Designing a minibinder for a Bythopirellula sigma 54 modulation protein

The starting design is an 84-residue minibinder that rests its third and fourth helices against a largely helical face of its target, the sigma 54 modulation protein / S30EA ribosomal protein from Bythopirellula. All structures and binding effects here are computed, not measured.

Target: MRLSTRFKGIDRSGNLQSLIERRIYFALSRFSPRVTSVSVVVEDINGDRGGIDKRCQISIKLDRKDELRVDATHADVEGAVSLAANRAGRIVQRKLELWRSAQRQCKHSQKPTEQYDDVIPTD

Starting binder: SEEELYKKLVKIFKEAFKKGDFELFKRRVRKLLKELKVKYSKSDMKIFLKEIRYYFKNRKKDPKEYMSEGLNYIRGFVYFVLNQ

The two are predicted to dock like this:
Amino acid sequence: MRLSTRFKGIDRSGNLQSLIERRIYFALSRFSPRVTSVSVVVEDINGDRGGIDKRCQISIKLDRKDELRVDATHADVEGAVSLAANRAGRIVQRKLELWRSAQRQCKHSQKPTEQYDDVIPTD
Amino acid sequence: SEEELYKKLVKIFKEAFKKGDFELFKRRVRKLLKELKVKYSKSDMKIFLKEIRYYFKNRKKDPKEYMSEGLNYIRGFVYFVLNQ
Repeated sequence: MRLSTRFKGIDRSGNLQSLIERRIYFALSRFSPRVTSVSVVVEDINGDRGGIDKRCQISIKLDRKDELRVDATHADVEGAVSLAANRAGRIVQRKLELWRSAQRQCKHSQKPTEQYDDVIPTD
Repeated sequence: SEEELYKKLVKIFKEAFKKGDFELFKRRVRKLLKELKVKYSKSDMKIFLKEIRYYFKNRKKDPKEYMSEGLNYIRGFVYFVLNQ
């Protein structure tokens, strides 16, 4: 799983980079065979007003070339990252469940089990 | 000790998953983390356990896939709690 990060109006720091990496790995590592890349953009959208002004956008590329996108806003960047990462985990889970459901329907419409030994044992 | 915690959690998961007993998994994970004094936030643990519960609930639909996802999630969880 390849991770890239981009900072818009927010200073890059080692602590913030490490937080992003930990949150992304926690949310998405369980899907690592299916997730090819993750792009994270953190942004200060209302720097002079305060309040809920940090945004985190996460784009996820899956192995079937599907791309999923989530975002979140929060008063601080760490909160935005955490919310967006959790949403990313949920949206990927839903996508994979759609794949599993479609695959199960396909298997039900086919013969239950082929009687042939399709895999030839070798030494 | 990251690998050690991972191996212990994997053992707990595999035993509980074969029995289909999520409450056994939940109880043993909490006990282990308390014994090892591993700190975690309640909200993060709740998220972790909610997703693991889903794998137990659906394990018979695709047991190999949900076992694999569970093991991968445990590895991510271990990394996360030990690198806070």

Binder F48, Y73, F77 and F80 gather around target F26, while binder Y79, F80 and N83 meet target R22. Salt bridges join binder D44 to target R23, binder E51 to target R30, and binder E65 and E69 to target R100. Each variant makes substitutions in the template, the best binder so far.

Variant 1. Are K60D, E69Y, G76N and Q84A tolerated without loss of affinity? Prediction: No, much affinity is lost, and no reliable binding arrangement emerges. In helix 4, tyrosine cannot keep E69's salt bridge to target R100, and asparagine may crowd the spot where G76 lies near target Y25, F26 and S29. The individual effects cannot be separated.

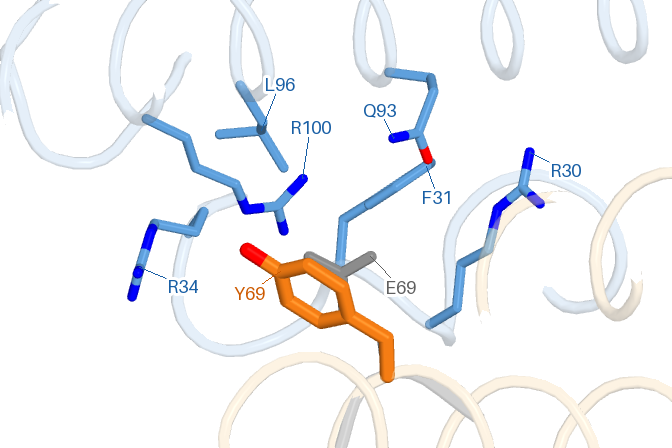
E69Y on the template's pose near target R30, F31 and R100, with the old side chain gray, the new one orange and target residues blue. Throughout, dashed lines are the polar contacts of just the one model drawn; the description keeps to bonds found in a majority of the models.

Variant 2. True or false: L32A, E51Q and K57R would boost affinity. Prediction: True, affinity goes up. In helix 3, Q51 still lies against target R30 but trades the salt bridge for a hydrogen bond to target Q93. Its amide, both donor and acceptor, may suit this spot, although the other substitutions, which lack lasting target contacts, could contribute. All three enter the template.

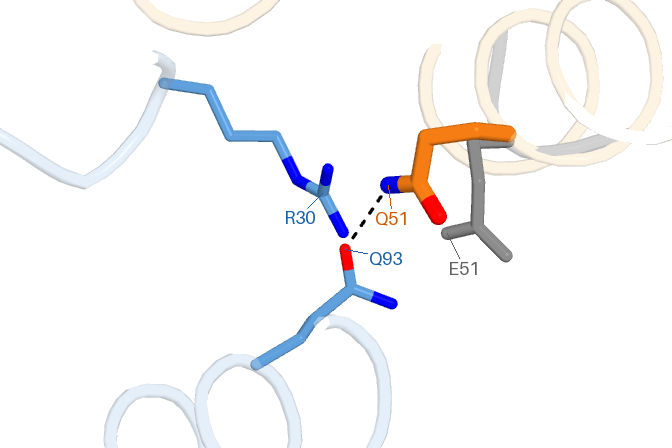
E51Q beside target R30 and Q93.

Variant 3. Does the E69L, Y79F, N83Q variant hold the target more tightly? Prediction: Seemingly not; its grip loosens greatly, leaving its placement uncertain. Leucine puts a nonpolar group beside charged target R100, a plausible cost. The other changes alter residues that meet target R22, so the cause remains open.

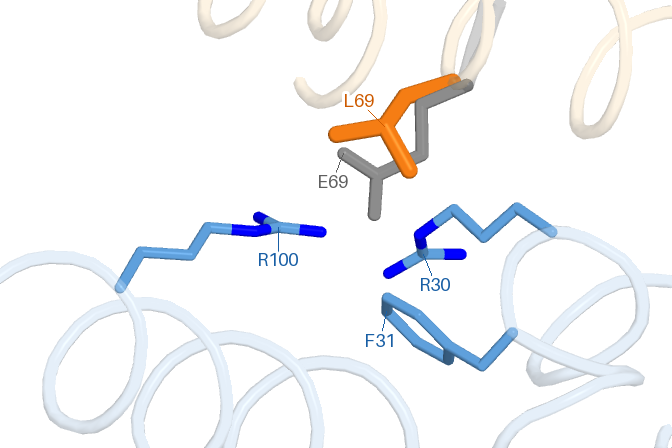
E69L on the template's pose, near target R30, F31 and R100.

Variant 4. Can the binder take I47V, Q51E and F80I without losing affinity? Prediction: No, affinity falls sharply, and no convincing complex forms. In the template, I47 and F80 both touch target F26, so smaller side chains may leave that ring poorly covered. Q51E also removes the amide that bonds to target Q93.

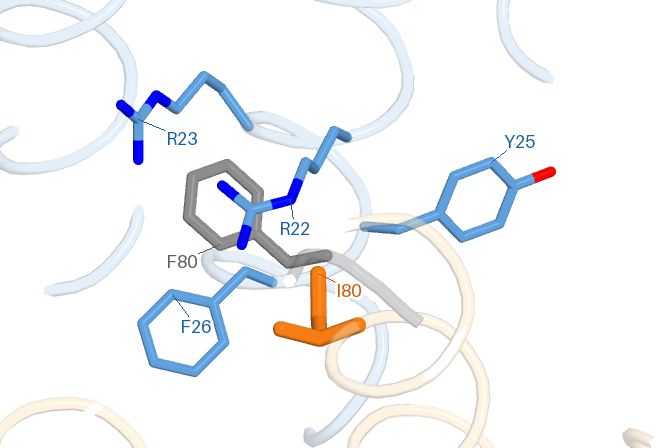
F80I with target R22, R23, Y25 and F26.

Variant 5. True or false: Y79G, F80V and N83K would strengthen binding. Prediction: False; affinity drops steeply. G79 gives up the ring that lay against target R22 and Y25, V80 no longer reaches target R23, and K83 loses the backbone hydrogen bond to target R22. This end of the binder probably needs large side chains to cover the target's rings and arginine stems.

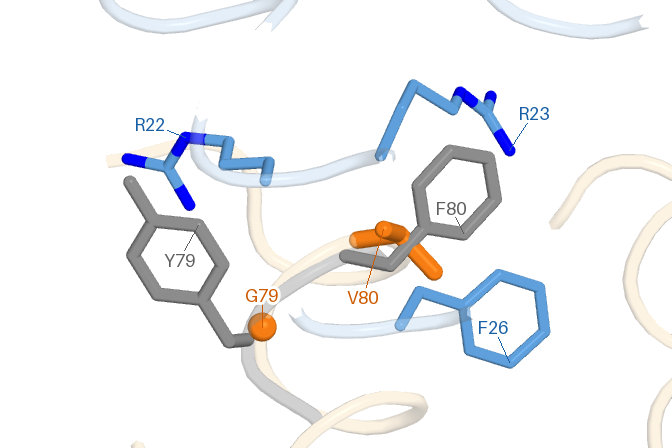
F80V and Y79G near target R22, R23 and F26.

Variant 6. Do Y55F and N83T tighten the binder's hold? Prediction: Seemingly not; its grip loosens. Removing the hydroxyl from Y55 in helix 3 removes its hydrogen bond to target R30. Yet binder Q51 gains one to that arginine, and T83 bonds to target R22, so the contacts only partly explain the decline.

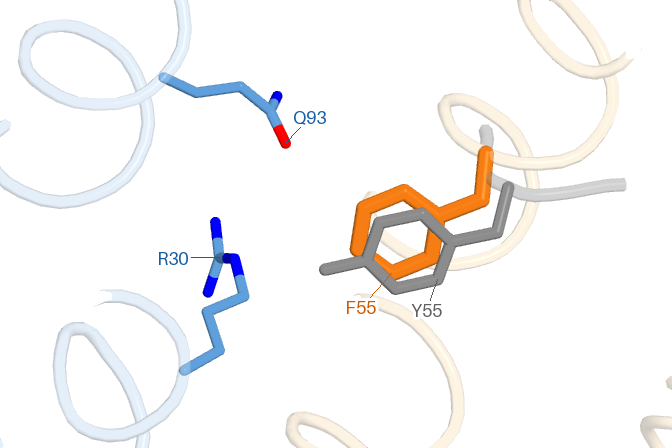
Y55F beside target R30 and Q93.

Variant 7. Are S68Q and N72G tolerated without loss of affinity? Prediction: Yes, and affinity even improves. Both lie in helix 4, where position 68 has no lasting target contact. N72 rested against target R30, whereas glycine only grazes target S29 and R30. Less bulk may let the helix settle more comfortably, though neither change is tested alone. Both join the template.

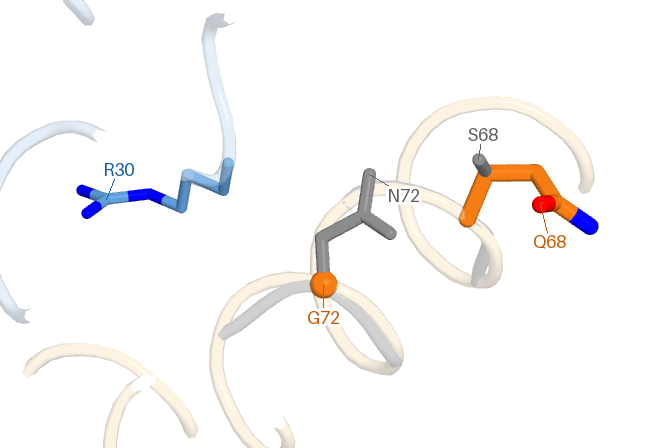
N72G and S68Q, shown with target R30.

Variant 8. True or false: K61L, G72N, Y73A and Q84P would raise affinity. Prediction: False; affinity goes far down, with no dependable placement on the target. G72N restores the side chain just removed, while Y73A deletes a ring touching target F26 and R30. Either might disturb the fit in this template, but the other two substitutions cannot be excluded.

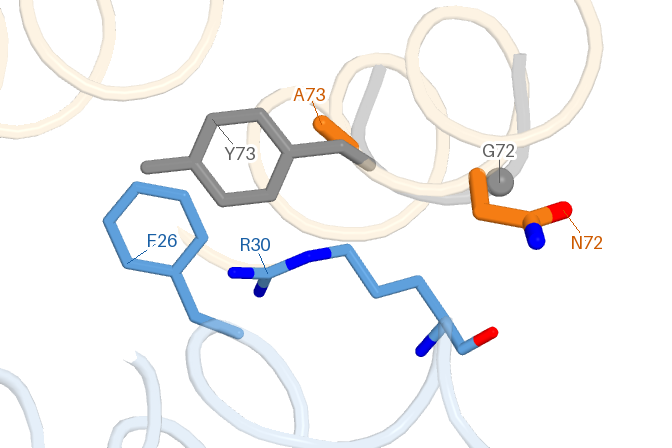
G72N and Y73A on the template's pose, near target F26 and R30.

Variant 9. Does the Y55A, E69Q variant hold on more tightly? Prediction: Seemingly not; its grip weakens greatly, and its position becomes uncertain. Alanine cannot make Y55's hydrogen bond to target R30, and glutamine cannot make E69's salt bridge to target R100. Losing both polar links together may be too much here.

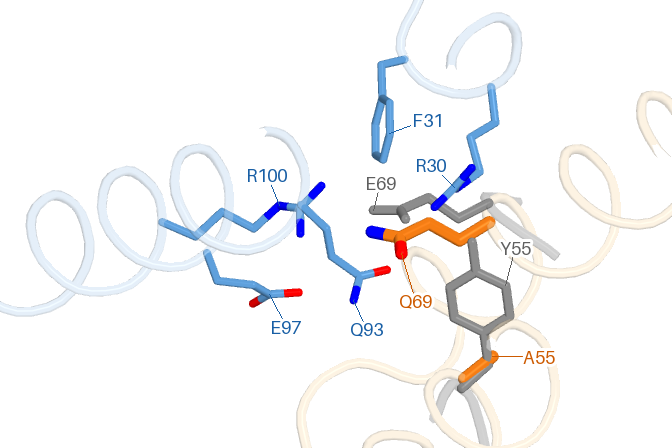
E69Q and Y55A on the template's pose, near target R30, E97 and R100.

Variant 10. Are K39Q, R59A and E69Q tolerated? Prediction: Yes, with affinity about unchanged. Positions 39 and 59 do not engage the target. Q69 loses the salt bridge to target R100 but also removes a negative charge near target E97, so the effects may cancel. This suggests that E69Q alone does not explain variant 9. The template stays as it is.

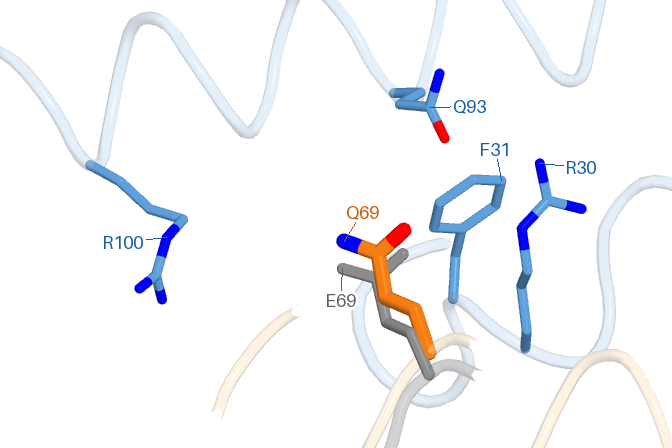
E69Q among target R30, F31, Q93 and R100.

Variant 11. True or false: Y54L, K61P, Y73D and F80S would boost affinity. Prediction: False; affinity plunges, and no clear binding mode remains. The binder loses Y54's hydrogen bond to target E97, and small polar groups replace the Y73 and F80 rings beside hydrophobic target F26. Proline may also distort helix 3.

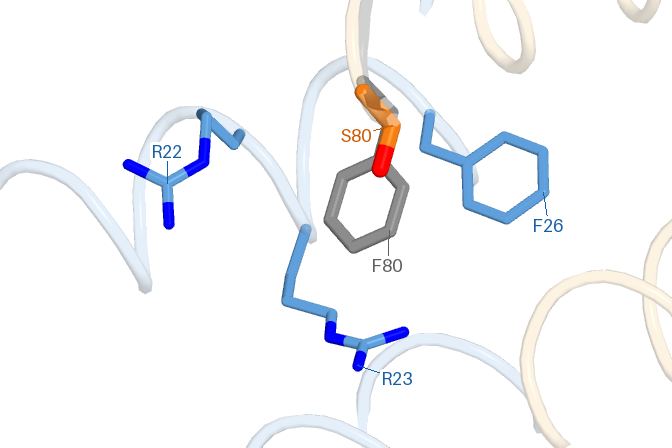
F80S on the template's pose, near target R22, R23 and F26.

Variant 12. Do F17V, M67L and F80V give a firmer hold? Prediction: Seemingly not; the grip is far looser, with no trustworthy pose. Of these positions, only F80 steadily touches the target, spanning its R22, R23 and F26. Valine probably covers too little, as in variant 5, although the other substitutions could affect the binder's fold.

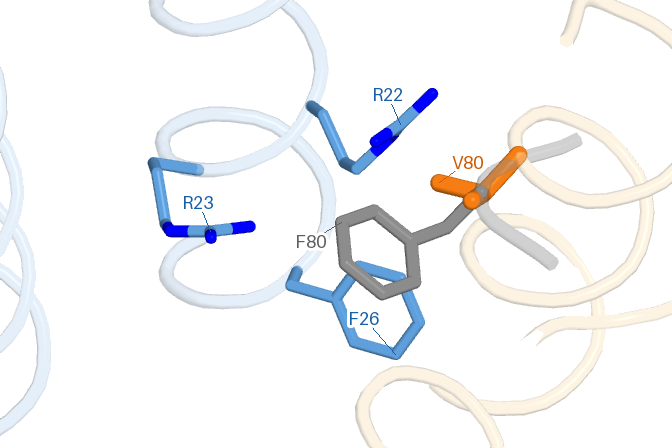
F80V beside target R22, R23 and F26.

Variant 13. Can the binder accept K31R, Y55A, Y73A and Y79F without losing affinity? Prediction: Yes, and affinity even rises. A55 loses the hydrogen bond to target R30, A73 touches that arginine but no longer target F26, and F79 stays against target R22 and Y25. Binder R31 makes no lasting contact. The binder shifts: D44 now meets target F26, Q51 bonds to that residue's backbone instead of target Q93, and Y66 leans on target R100. Y55A and Y73A each appeared in a much poorer variant, so trimming both together may permit the new fit. All four substitutions enter the template.

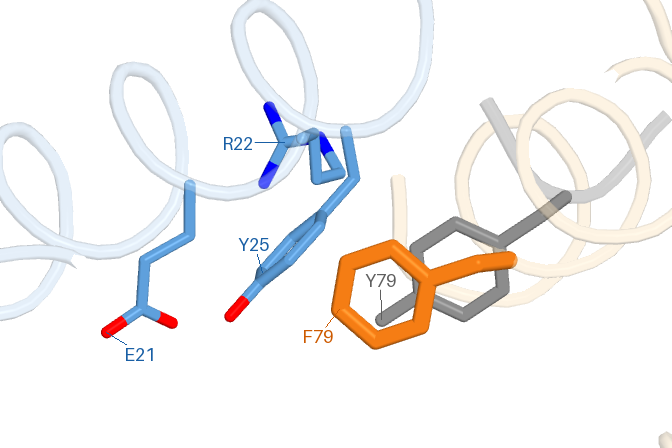
Y79F beside target E21, R22 and Y25.

Variant 14. True or false: R53D, R57K, E65Q and F77E would improve binding. Prediction: False; affinity falls a long way, and the binder finds no reliable seat. In helix 4, E65Q removes the charge that pairs with target R34 and R100, while F77E puts a charge where a ring met target F26. Both are plausible costs; positions 53 and 57 had no steady partner on the target.

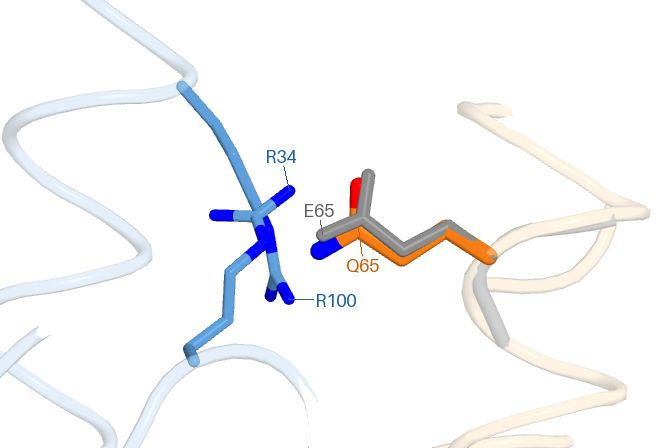
E65Q on the template's pose, near target R34 and R100.

Variant 15. Does the G20A, L71I variant hold on more tightly? Prediction: Seemingly not; its grip stays similar. Neither loop position 20 nor position 71 in helix 4 engages the target before or after, which may explain why these modest changes matter little. Neither is kept.

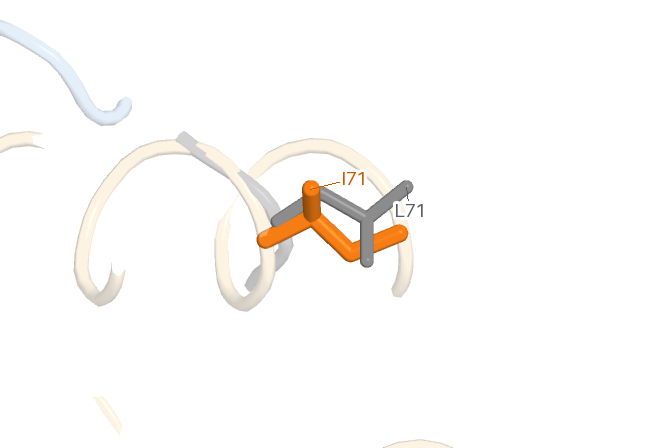
L71I, with no target residue close enough to draw.

Variant 16. Are G20A, R59A and F79Y tolerated? Prediction: Yes, with affinity essentially level. Only position 79 meets the target, and either ring rests against its R22 and Y25. The hydroxyl therefore seems unimportant, making Y79F an unlikely driver of variant 3 or 13. The template is unchanged.

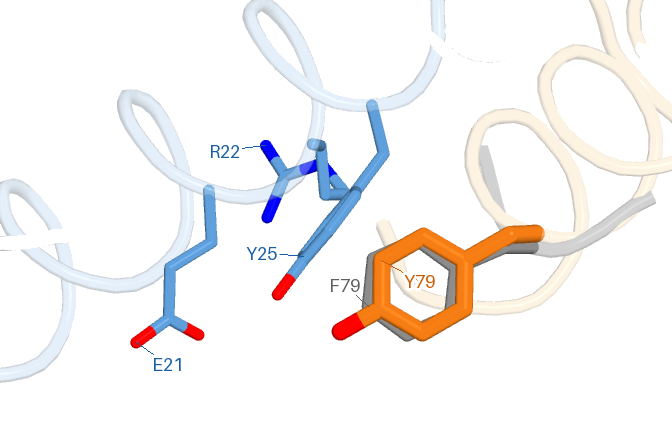
F79Y beside target E21, R22 and Y25.

Variant 17. True or false: R53Y, Y54F and G72Q would increase affinity. Prediction: False; affinity drops heavily, with no well-defined complex. Phenylalanine lacks the hydroxyl that Y54 offers target E97, and glutamine at 72 may crowd the target loop at S29 and R30. Their effects cannot be separated from each other or from R53Y.

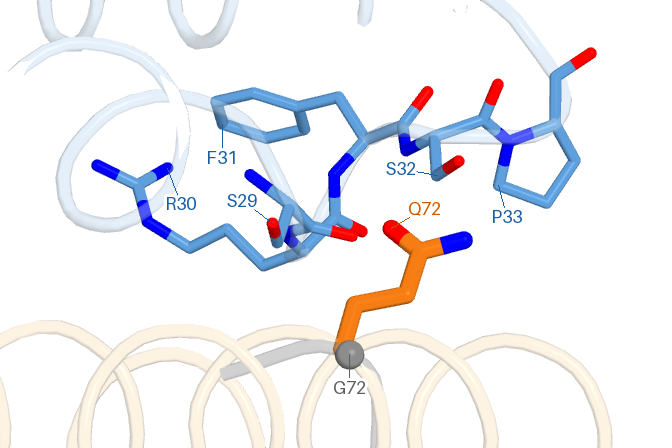
G72Q on the template's pose, near target S29 through P33.

The best design is variant 13, predicted to bind far better than the start and with a confidently modelled interface. It carries K31R, L32A, E51Q, Y55A, K57R, S68Q, N72G, Y73A and Y79F.

Final binder: SEEELYKKLVKIFKEAFKKGDFELFKRRVRRALKELKVKYSKSDMKIFLKQIRYAFRNRKKDPKEYMQEGLGAIRGFVFFVLNQ

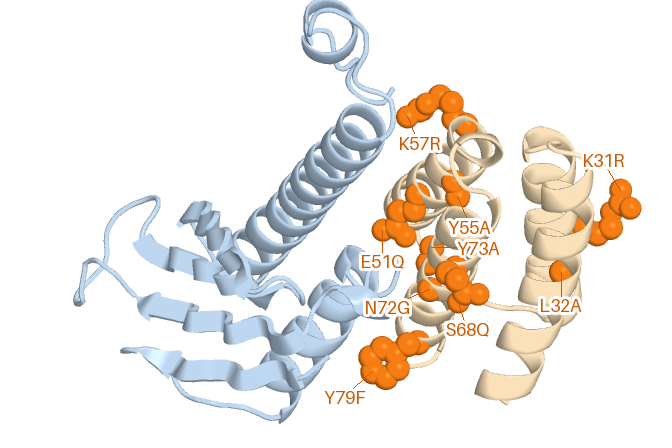
The final complex, with the target pale blue, the binder pale orange and side chains that differ from the start as orange spheres.

The predictions favor a hydrophobic cradle for target F26, built from binder I47, F48, F77 and F80, and an aromatic ring at 79, phenylalanine or tyrosine, against target R22 and Y25. Polar links surround it: binder D44 to target R23, binder Q51 to the target F26 backbone, binder N83 to target R22, binder Y54 and Y66 to target E97, and binder E65 to target R34 and R100. Position 69 appears to accept glutamate or glutamine.

Near target R30, the predictions favor small binder residues: glycine at 72, and alanines at 55 and 73 introduced together. Although the evidence comes from combined substitutions, it argues against shrinking F80, placing new charges in the cradle, enlarging position 72, removing the Y54 hydroxyl, or putting a large hydrophobic side chain at 69.